# Substitutions in a nanobody designed against an endospore appendage protein

The target was the endospore appendages core domain-containing protein from Bacillaceae.

Target sequence: MCNSGCNTCCSPAQFFQEKICGNYVGTGTVVQVWSAPAGSYISGTFEIFNPTSNTALATGTVTPSGTITPSPGDSASISLNSPTTSFSINAAAGDTGTFCITLYKRIVA

Starting nanobody, numbered sequentially along the chain: QVQLQESGGGLVQAGGSLRLSCAVSGITVSLSVMYWYRQAPGKQRELVAIIKEDGGADYADSAKGRFTISRDNTKNTVYLQMDNLKPEDTAVYYCNAYRDDNQYWGQGTQVTVSS

All structures and binding effects described here were computed, not measured.

## Tyr59 to Gly and Tyr98 to Asn

The first mutant changed binder Tyr59 to Gly and Tyr98 to Asn. Tyr59, in CDR2, only grazed target Leu57, whereas Tyr98, in CDR3, lay against target Val30, Thr61 and Ser88 and hydrogen-bonded to Ser88.

The mutant was predicted to bind far more weakly than the starting design, which remained the incumbent. No reliable complex emerged. Loss of the Tyr98 ring was a plausible cause, although glycine might also have loosened CDR2.

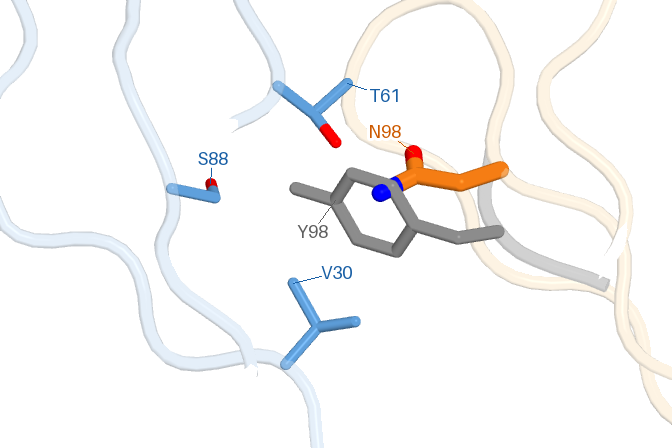
Tyr98 to Asn, with the old side chain in gray, the new one in orange and target Val30, Thr61 and Ser88 in blue. In every panel, a dashed line is a polar contact in that particular model; a bond that most other predictions lack is treated as absent in the text.

## Gln103 to Glu

Binder Gln103, in CDR3, was changed to Glu. The glutamine had rested on target Thr29 and Val30 and hydrogen-bonded to the Val30 backbone.

This mutant was predicted to bind more tightly and became the incumbent. Glu103, similar in shape but negatively charged, retained only the packing against Val30 in this model, so the contacts did not explain the gain.

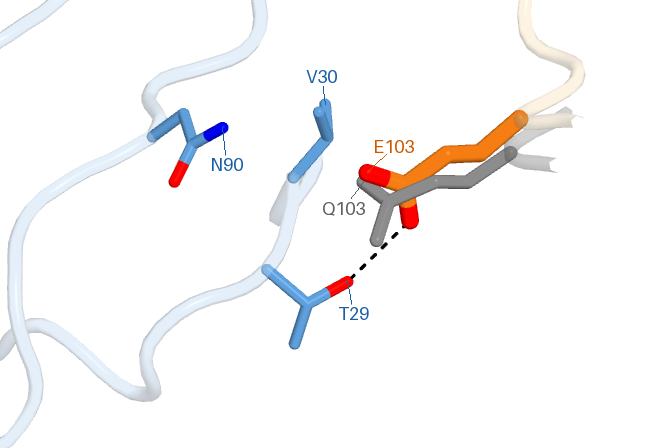
Gln103 to Glu, beside target Thr29, Val30 and Asn90.

## Glu103 to Asp

Binder Glu103, which leaned on target Val30, was shortened to Asp.

Binding was predicted to be weaker, and Glu103 was kept. Asp103 only skimmed target Thr29 and Val30. Because the charge was unchanged, the result suggested that this position needed the reach of the longer side chain.

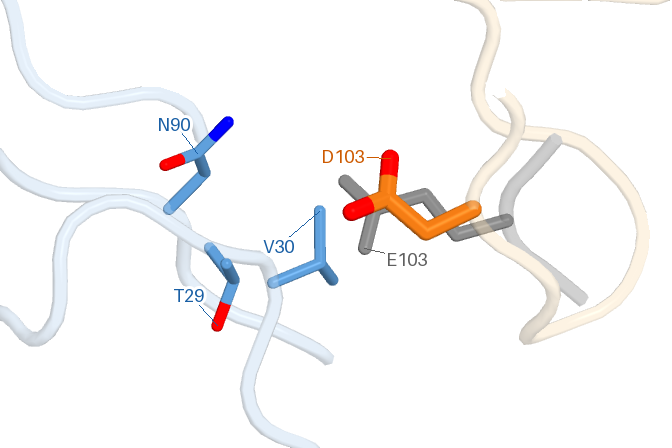
Glu103 to Asp, near target Thr29, Val30 and Asn90.

## Lys52 to Thr and Asp58 to Thr

Binder Lys52 and Asp58, both in CDR2, were each replaced by Thr. Lys52 had lain along target Thr67 and Thr69, while Asp58 had touched Thr69 and hydrogen-bonded to it.

The double mutant was predicted to bind far more weakly and was discarded. It could not be placed on the target with confidence. Short, branched threonines may have failed to reproduce the contacts around Thr69, but the two effects could not be separated.

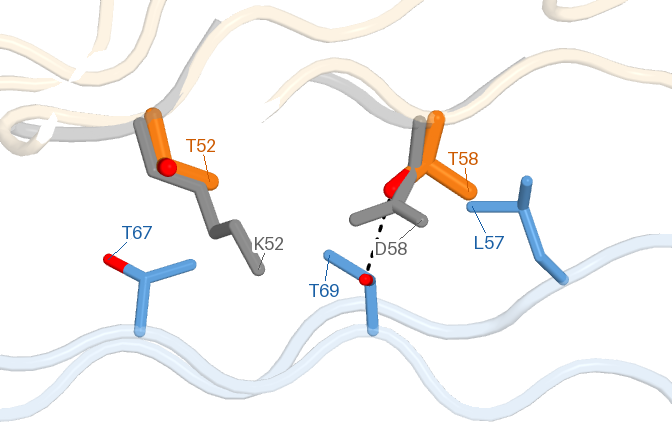
Lys52 to Thr and Asp58 to Thr, with target Leu57, Thr67 and Thr69.

## Tyr98 to Leu

Binder Tyr98, which covered target Val30, Thr61 and Ser88 and hydrogen-bonded to the serine, was changed to Leu.

Much weaker binding was predicted, and the incumbent stood. Leu98 still met Val30 and Thr61 but lost Ser88. Binder Asp101 gained hydrogen bonds to target Gln32 and Ser88 without making up the difference. Hydrophobic character alone thus seemed insufficient where tyrosine had offered both a flat ring and a hydroxyl.

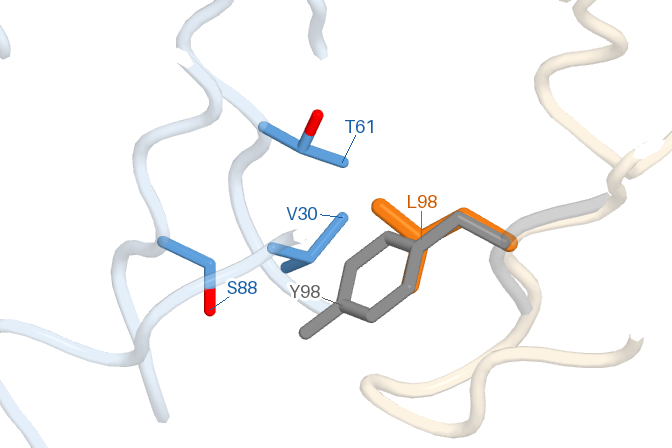
Tyr98 to Leu, beside target Val30, Thr61 and Ser88.

## Tyr35 to Trp

In CDR1, binder Tyr35 was changed to Trp. In the incumbent, the tyrosine sat against target Thr59.

The mutant was predicted to bind more tightly, and Trp35 was carried forward with Glu103. The tryptophan spanned target Val30, Thr59 and Asn90 and hydrogen-bonded to Thr59. Its larger ring probably covered more of the surface, while the indole NH offered a partner suited to a threonine hydroxyl.

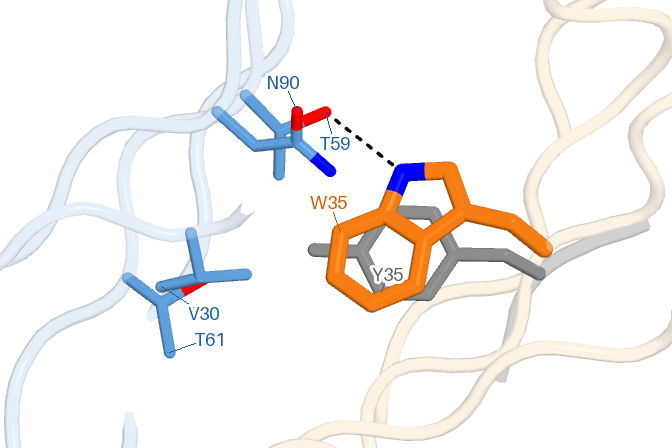
Tyr35 to Trp, with target Val30, Thr59, Thr61 and Asn90.

## Lys52 to Pro

Binder Lys52, in contact with target Thr67 and Thr69, was replaced by Pro.

The proline mutant was predicted to bind more weakly and was set aside. Pro52 kept Thr67 but lost Thr69, while binder Asp58 picked up a contact with target Leu57. The long aliphatic stem of lysine probably bridged the two threonines in a way that a compact residue could not.

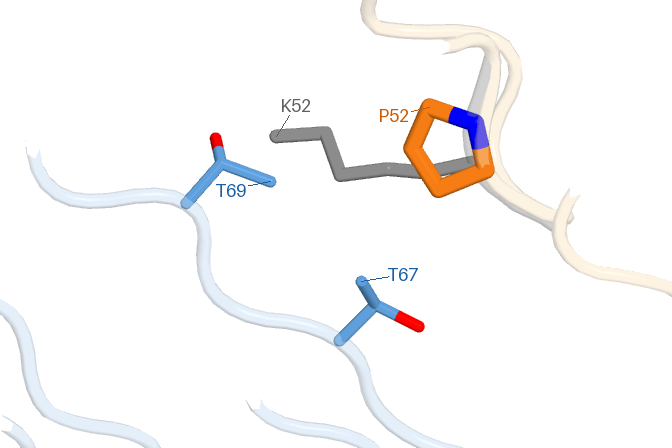
Lys52 to Pro, near target Thr67 and Thr69.

## Arg99 to Tyr

Binder Arg99, a CDR3 residue that only brushed target Pro64, was changed to Tyr.

Predicted binding was essentially unchanged, and the incumbent was retained. Tyr99 made no persistent contact with the target, so the substitution apparently gave up little and added nothing.

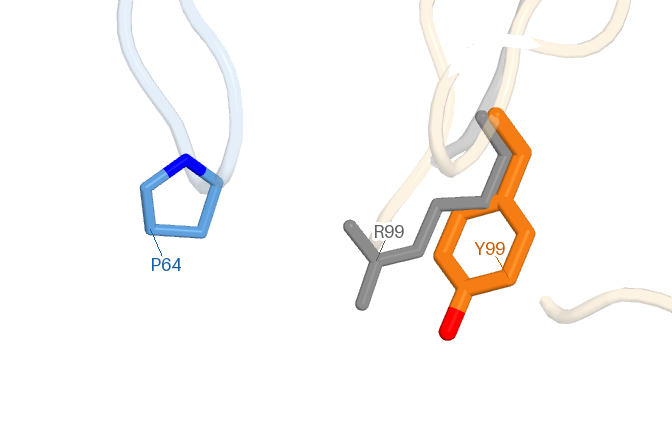
Arg99 to Tyr, beside target Pro64.

## Asp101 to Ser

Binder Asp101, in CDR3, was changed to Ser. The aspartate had rested on target Thr63 and hydrogen-bonded to both Thr63 and Ser86.

This mutant was predicted to bind more weakly and was not kept. Ser101 made only glancing contact with target Gln32, Thr63 and Ser86. A carboxylate can accept hydrogen bonds from neighboring hydroxyls at once, an arrangement that the shorter serine probably could not span.

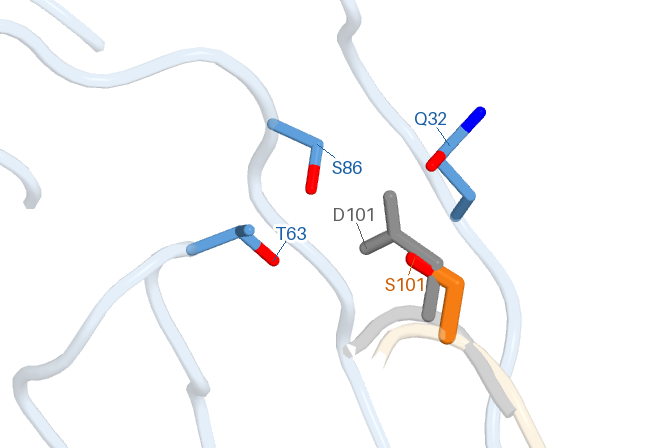
Asp101 to Ser, with target Gln32, Thr63 and Ser86.

## Tyr98 to Asp

Binder Tyr98, still seated on target Val30, Thr61 and Ser88 and hydrogen-bonded to Ser88, was changed to Asp.

The prediction was for far weaker binding, so Tyr98 stayed. No dependable binding mode was found. Aspartate presumably left the patch uncovered and placed a charge beside the nonpolar Val30.

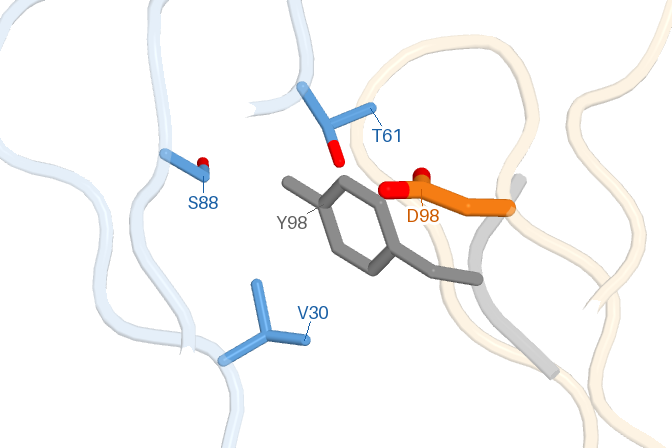
Tyr98 to Asp, near target Val30, Thr61 and Ser88.

## Asp58 to Arg and Asn96 to Asp

This mutant changed binder Asp58 to Arg and, at the base of CDR3, Asn96 to Asp. Asp58 had hydrogen-bonded to target Thr69, and Asn96 had scarcely reached target Asn90.

It was predicted to bind more tightly, and both substitutions entered the incumbent. Arg58 lay against target Leu57 and hydrogen-bonded to Ser71 and to the side chain and backbone of Thr69. Binder Glu53 gained a hydrogen bond to the backbone of target Gly66, while Asp96 stayed at the fringe of Asn90. The length and multiple donors of arginine appeared to suit this hydroxyl-rich loop, but neither substitution was tested alone, so the gain belonged to the pair.

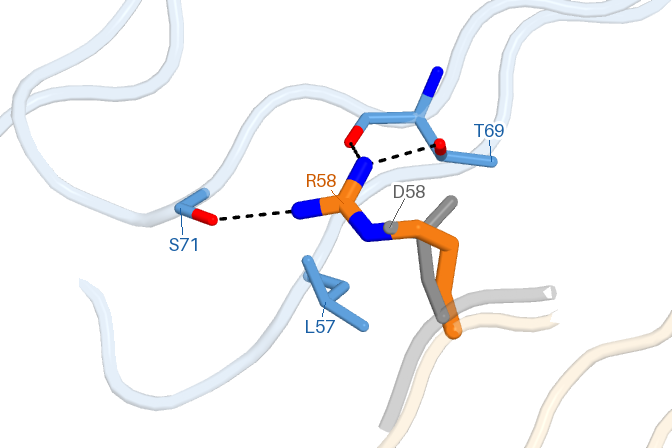
Asp58 to Arg, beside target Leu57, Thr69 and Ser71.

## Arg99 to Phe

Binder Arg99, which in the new incumbent hydrogen-bonded to the backbone of target Pro64, was changed to Phe.

The mutant was predicted to bind about as tightly as the incumbent and did not replace it. Phe99 found no lasting partner, and a hydrogen bond from binder Gln44 to the backbone of target Ala93 also disappeared. Neither backbone bond therefore seemed to contribute much.

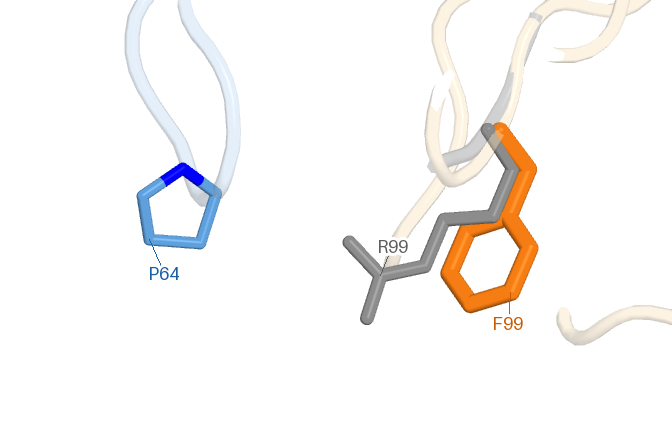
Arg99 to Phe, near target Pro64.

## Trp35 to Ser

Binder Trp35 was changed to Ser. Its ring had covered target Val30, Thr59 and Asn90, with a hydrogen bond to Thr59.

Binding was predicted to be much weaker, and Trp35 was retained. The mutant had no well-defined position on the target. Although serine can form hydrogen bonds, it was probably far too small to fill the space left by the indole.

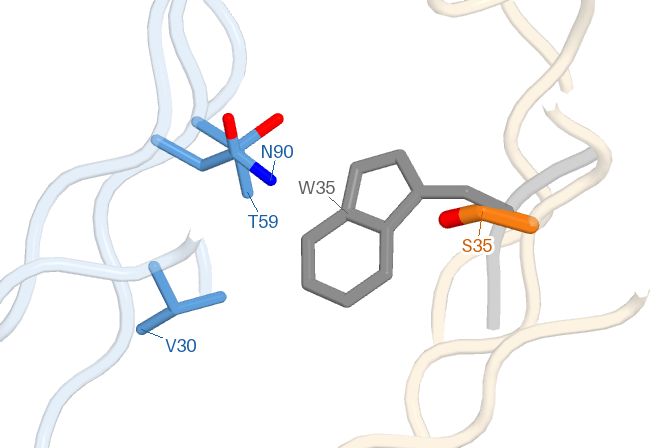
Trp35 to Ser, with target Val30, Thr59 and Asn90.

## Tyr98 to Val and Glu103 to His

Binder Tyr98 was changed to Val, and Glu103 to His. Tyr98 had held its usual contacts with target Val30, Thr61 and Ser88. In this incumbent, Glu103 touched target Thr29 and Val30 and hydrogen-bonded to the Val30 backbone.

Predicted to bind far more weakly, the mutant was dropped. No trustworthy complex was obtained. The earlier substitutions at position 98 suggested that losing the ring could have been enough, leaving the effect of His103 unknown.

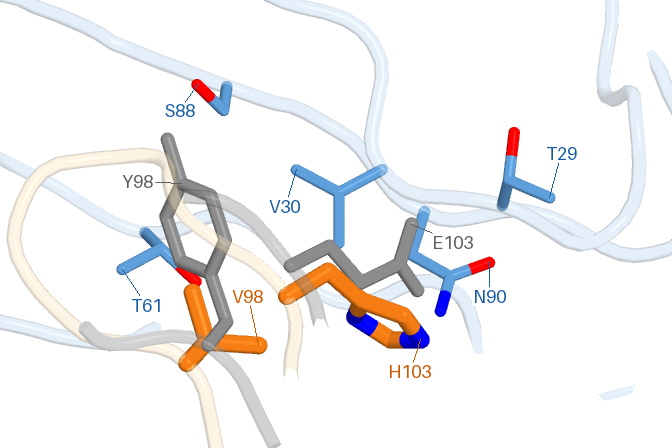
Tyr98 to Val and Glu103 to His, with target Thr29, Val30, Thr61, Ser88 and Asn90.

## Trp35 to Gln and Ile50 to Val

Binder Trp35 was changed to Gln, and Ile50, in CDR2, to Val. Trp35 had engaged target Val30, Thr59 and Asn90, and Ile50 had pressed against target Leu57 and Thr69.

Far weaker binding was predicted, and the incumbent was unchanged. The bound arrangement was too uncertain to interpret. Glutamine preserved an NH donor but not the aromatic surface, and valine trimmed a hydrophobic side chain, so either could have cost packing.

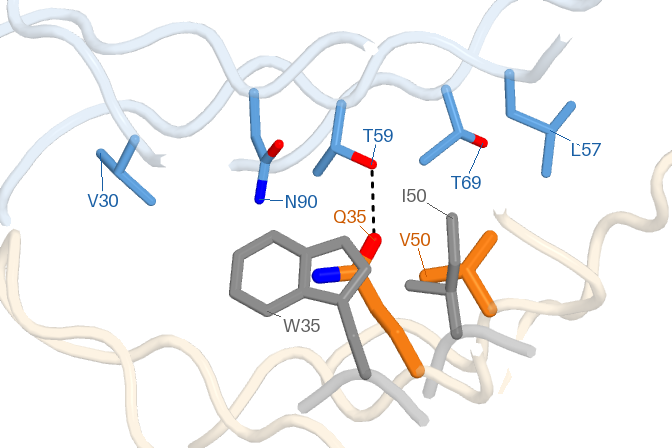
Trp35 to Gln and Ile50 to Val, with target Val30, Leu57, Thr59, Thr69 and Asn90.

## Trp35 to Asp

Binder Trp35, lying over target Val30, Thr59 and Asn90, was replaced by Asp.

The mutant was predicted to bind much more weakly and was rejected. It gave no convincing complex. As with serine, the missing ring was the likely cause, perhaps compounded by the cost of burying a charge.

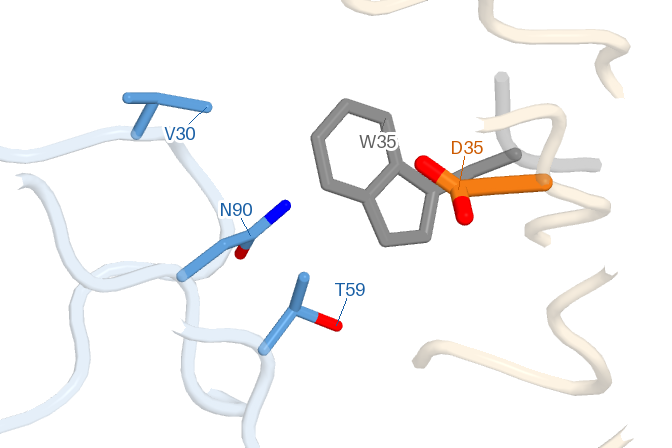
Trp35 to Asp, beside target Val30, Thr59 and Asn90.

## Glu53 to Lys

Binder Glu53, in CDR2, was changed to Lys. The glutamate had hydrogen-bonded to target Thr67 and the backbone of Gly66.

The charge reversal was predicted to weaken binding greatly, and Glu53 was kept. Lys53 bonded instead to the backbone of target Pro64. Binder Ile50 lost its contact with target Thr69, and binder Gln44 its bond to target Ala93. The original partners of Glu53 were uncharged, so the loss probably reflected the exchange of a hydrogen-bond acceptor for a donor more than any repulsion.

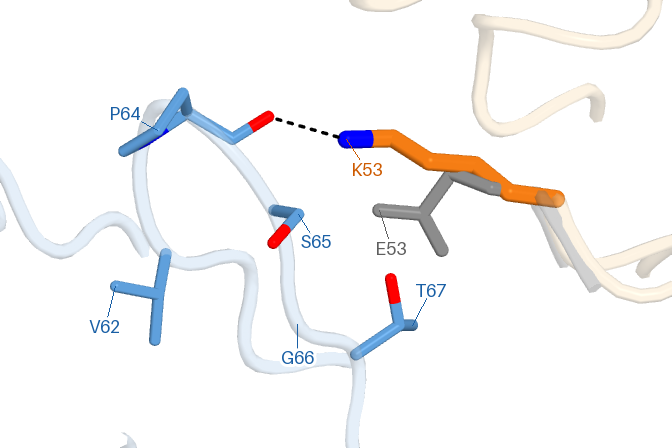
Glu53 to Lys, near target Val62, Pro64, Ser65, Gly66 and Thr67.

## Glu53 to Tyr

Binder Glu53, with its hydrogen bonds to target Gly66 and Thr67, was changed to Tyr.

This mutant was predicted to bind far more weakly, leaving the incumbent in place. Its placement on the target was unresolved. A bulky ring with a single hydroxyl presumably could not stand in for the carboxylate against this loop.

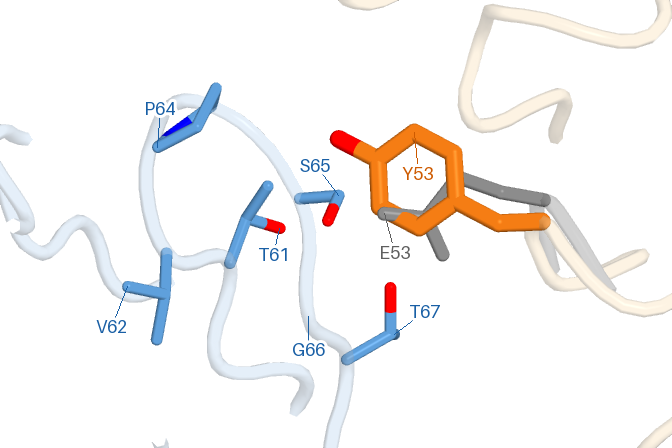
Glu53 to Tyr, with target Thr61, Val62, Pro64, Ser65, Gly66 and Thr67.

## Tyr35 to Trp, Asp58 to Arg, Asn96 to Asp and Gln103 to Glu together

The best design overall carried these four substitutions. It was predicted to bind far more tightly than the starting nanobody, and its interface was modelled with confidence.

Final sequence: QVQLQESGGGLVQAGGSLRLSCAVSGITVSLSVMWWYRQAPGKQRELVAIIKEDGGARYADSAKGRFTISRDNTKNTVYLQMDNLKPEDTAVYYCDAYRDDNEYWGQGTQVTVSS

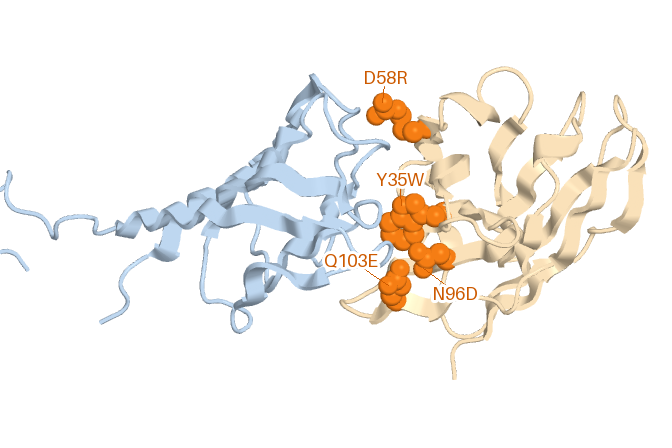
The whole final complex, with the target in pale blue, the binder in pale orange and the side chains that differ from the start as orange spheres.

The target site was uncharged and rich in threonine and serine, with nonpolar footholds at Val30 and Leu57. Over its strands, the predictions favored large aromatic binder residues able to hydrogen-bond: Trp35 on target Thr59 and Asn90, and Tyr98 on target Thr61 and Ser88, both also reaching Val30.

Around this core, they favored carboxylates at binder position 53, facing target Gly66 and Thr67, and at 101, facing target Thr63 and Ser86. Long side chains were preferred at binder positions 52 (Lys) and 103 (Glu), and Arg58 was favored in combination with Asp96. Binder Val33, Tyr37, Arg45, Leu47 and Ile50 supplied further contacts that were not tested individually, while position 99 tolerated aromatic replacements.

The predictions argued against replacing the rings at binder positions 35 and 98 with smaller residues, shortening the side chains at 52, 101 or 103, or giving up the carboxylate at 53.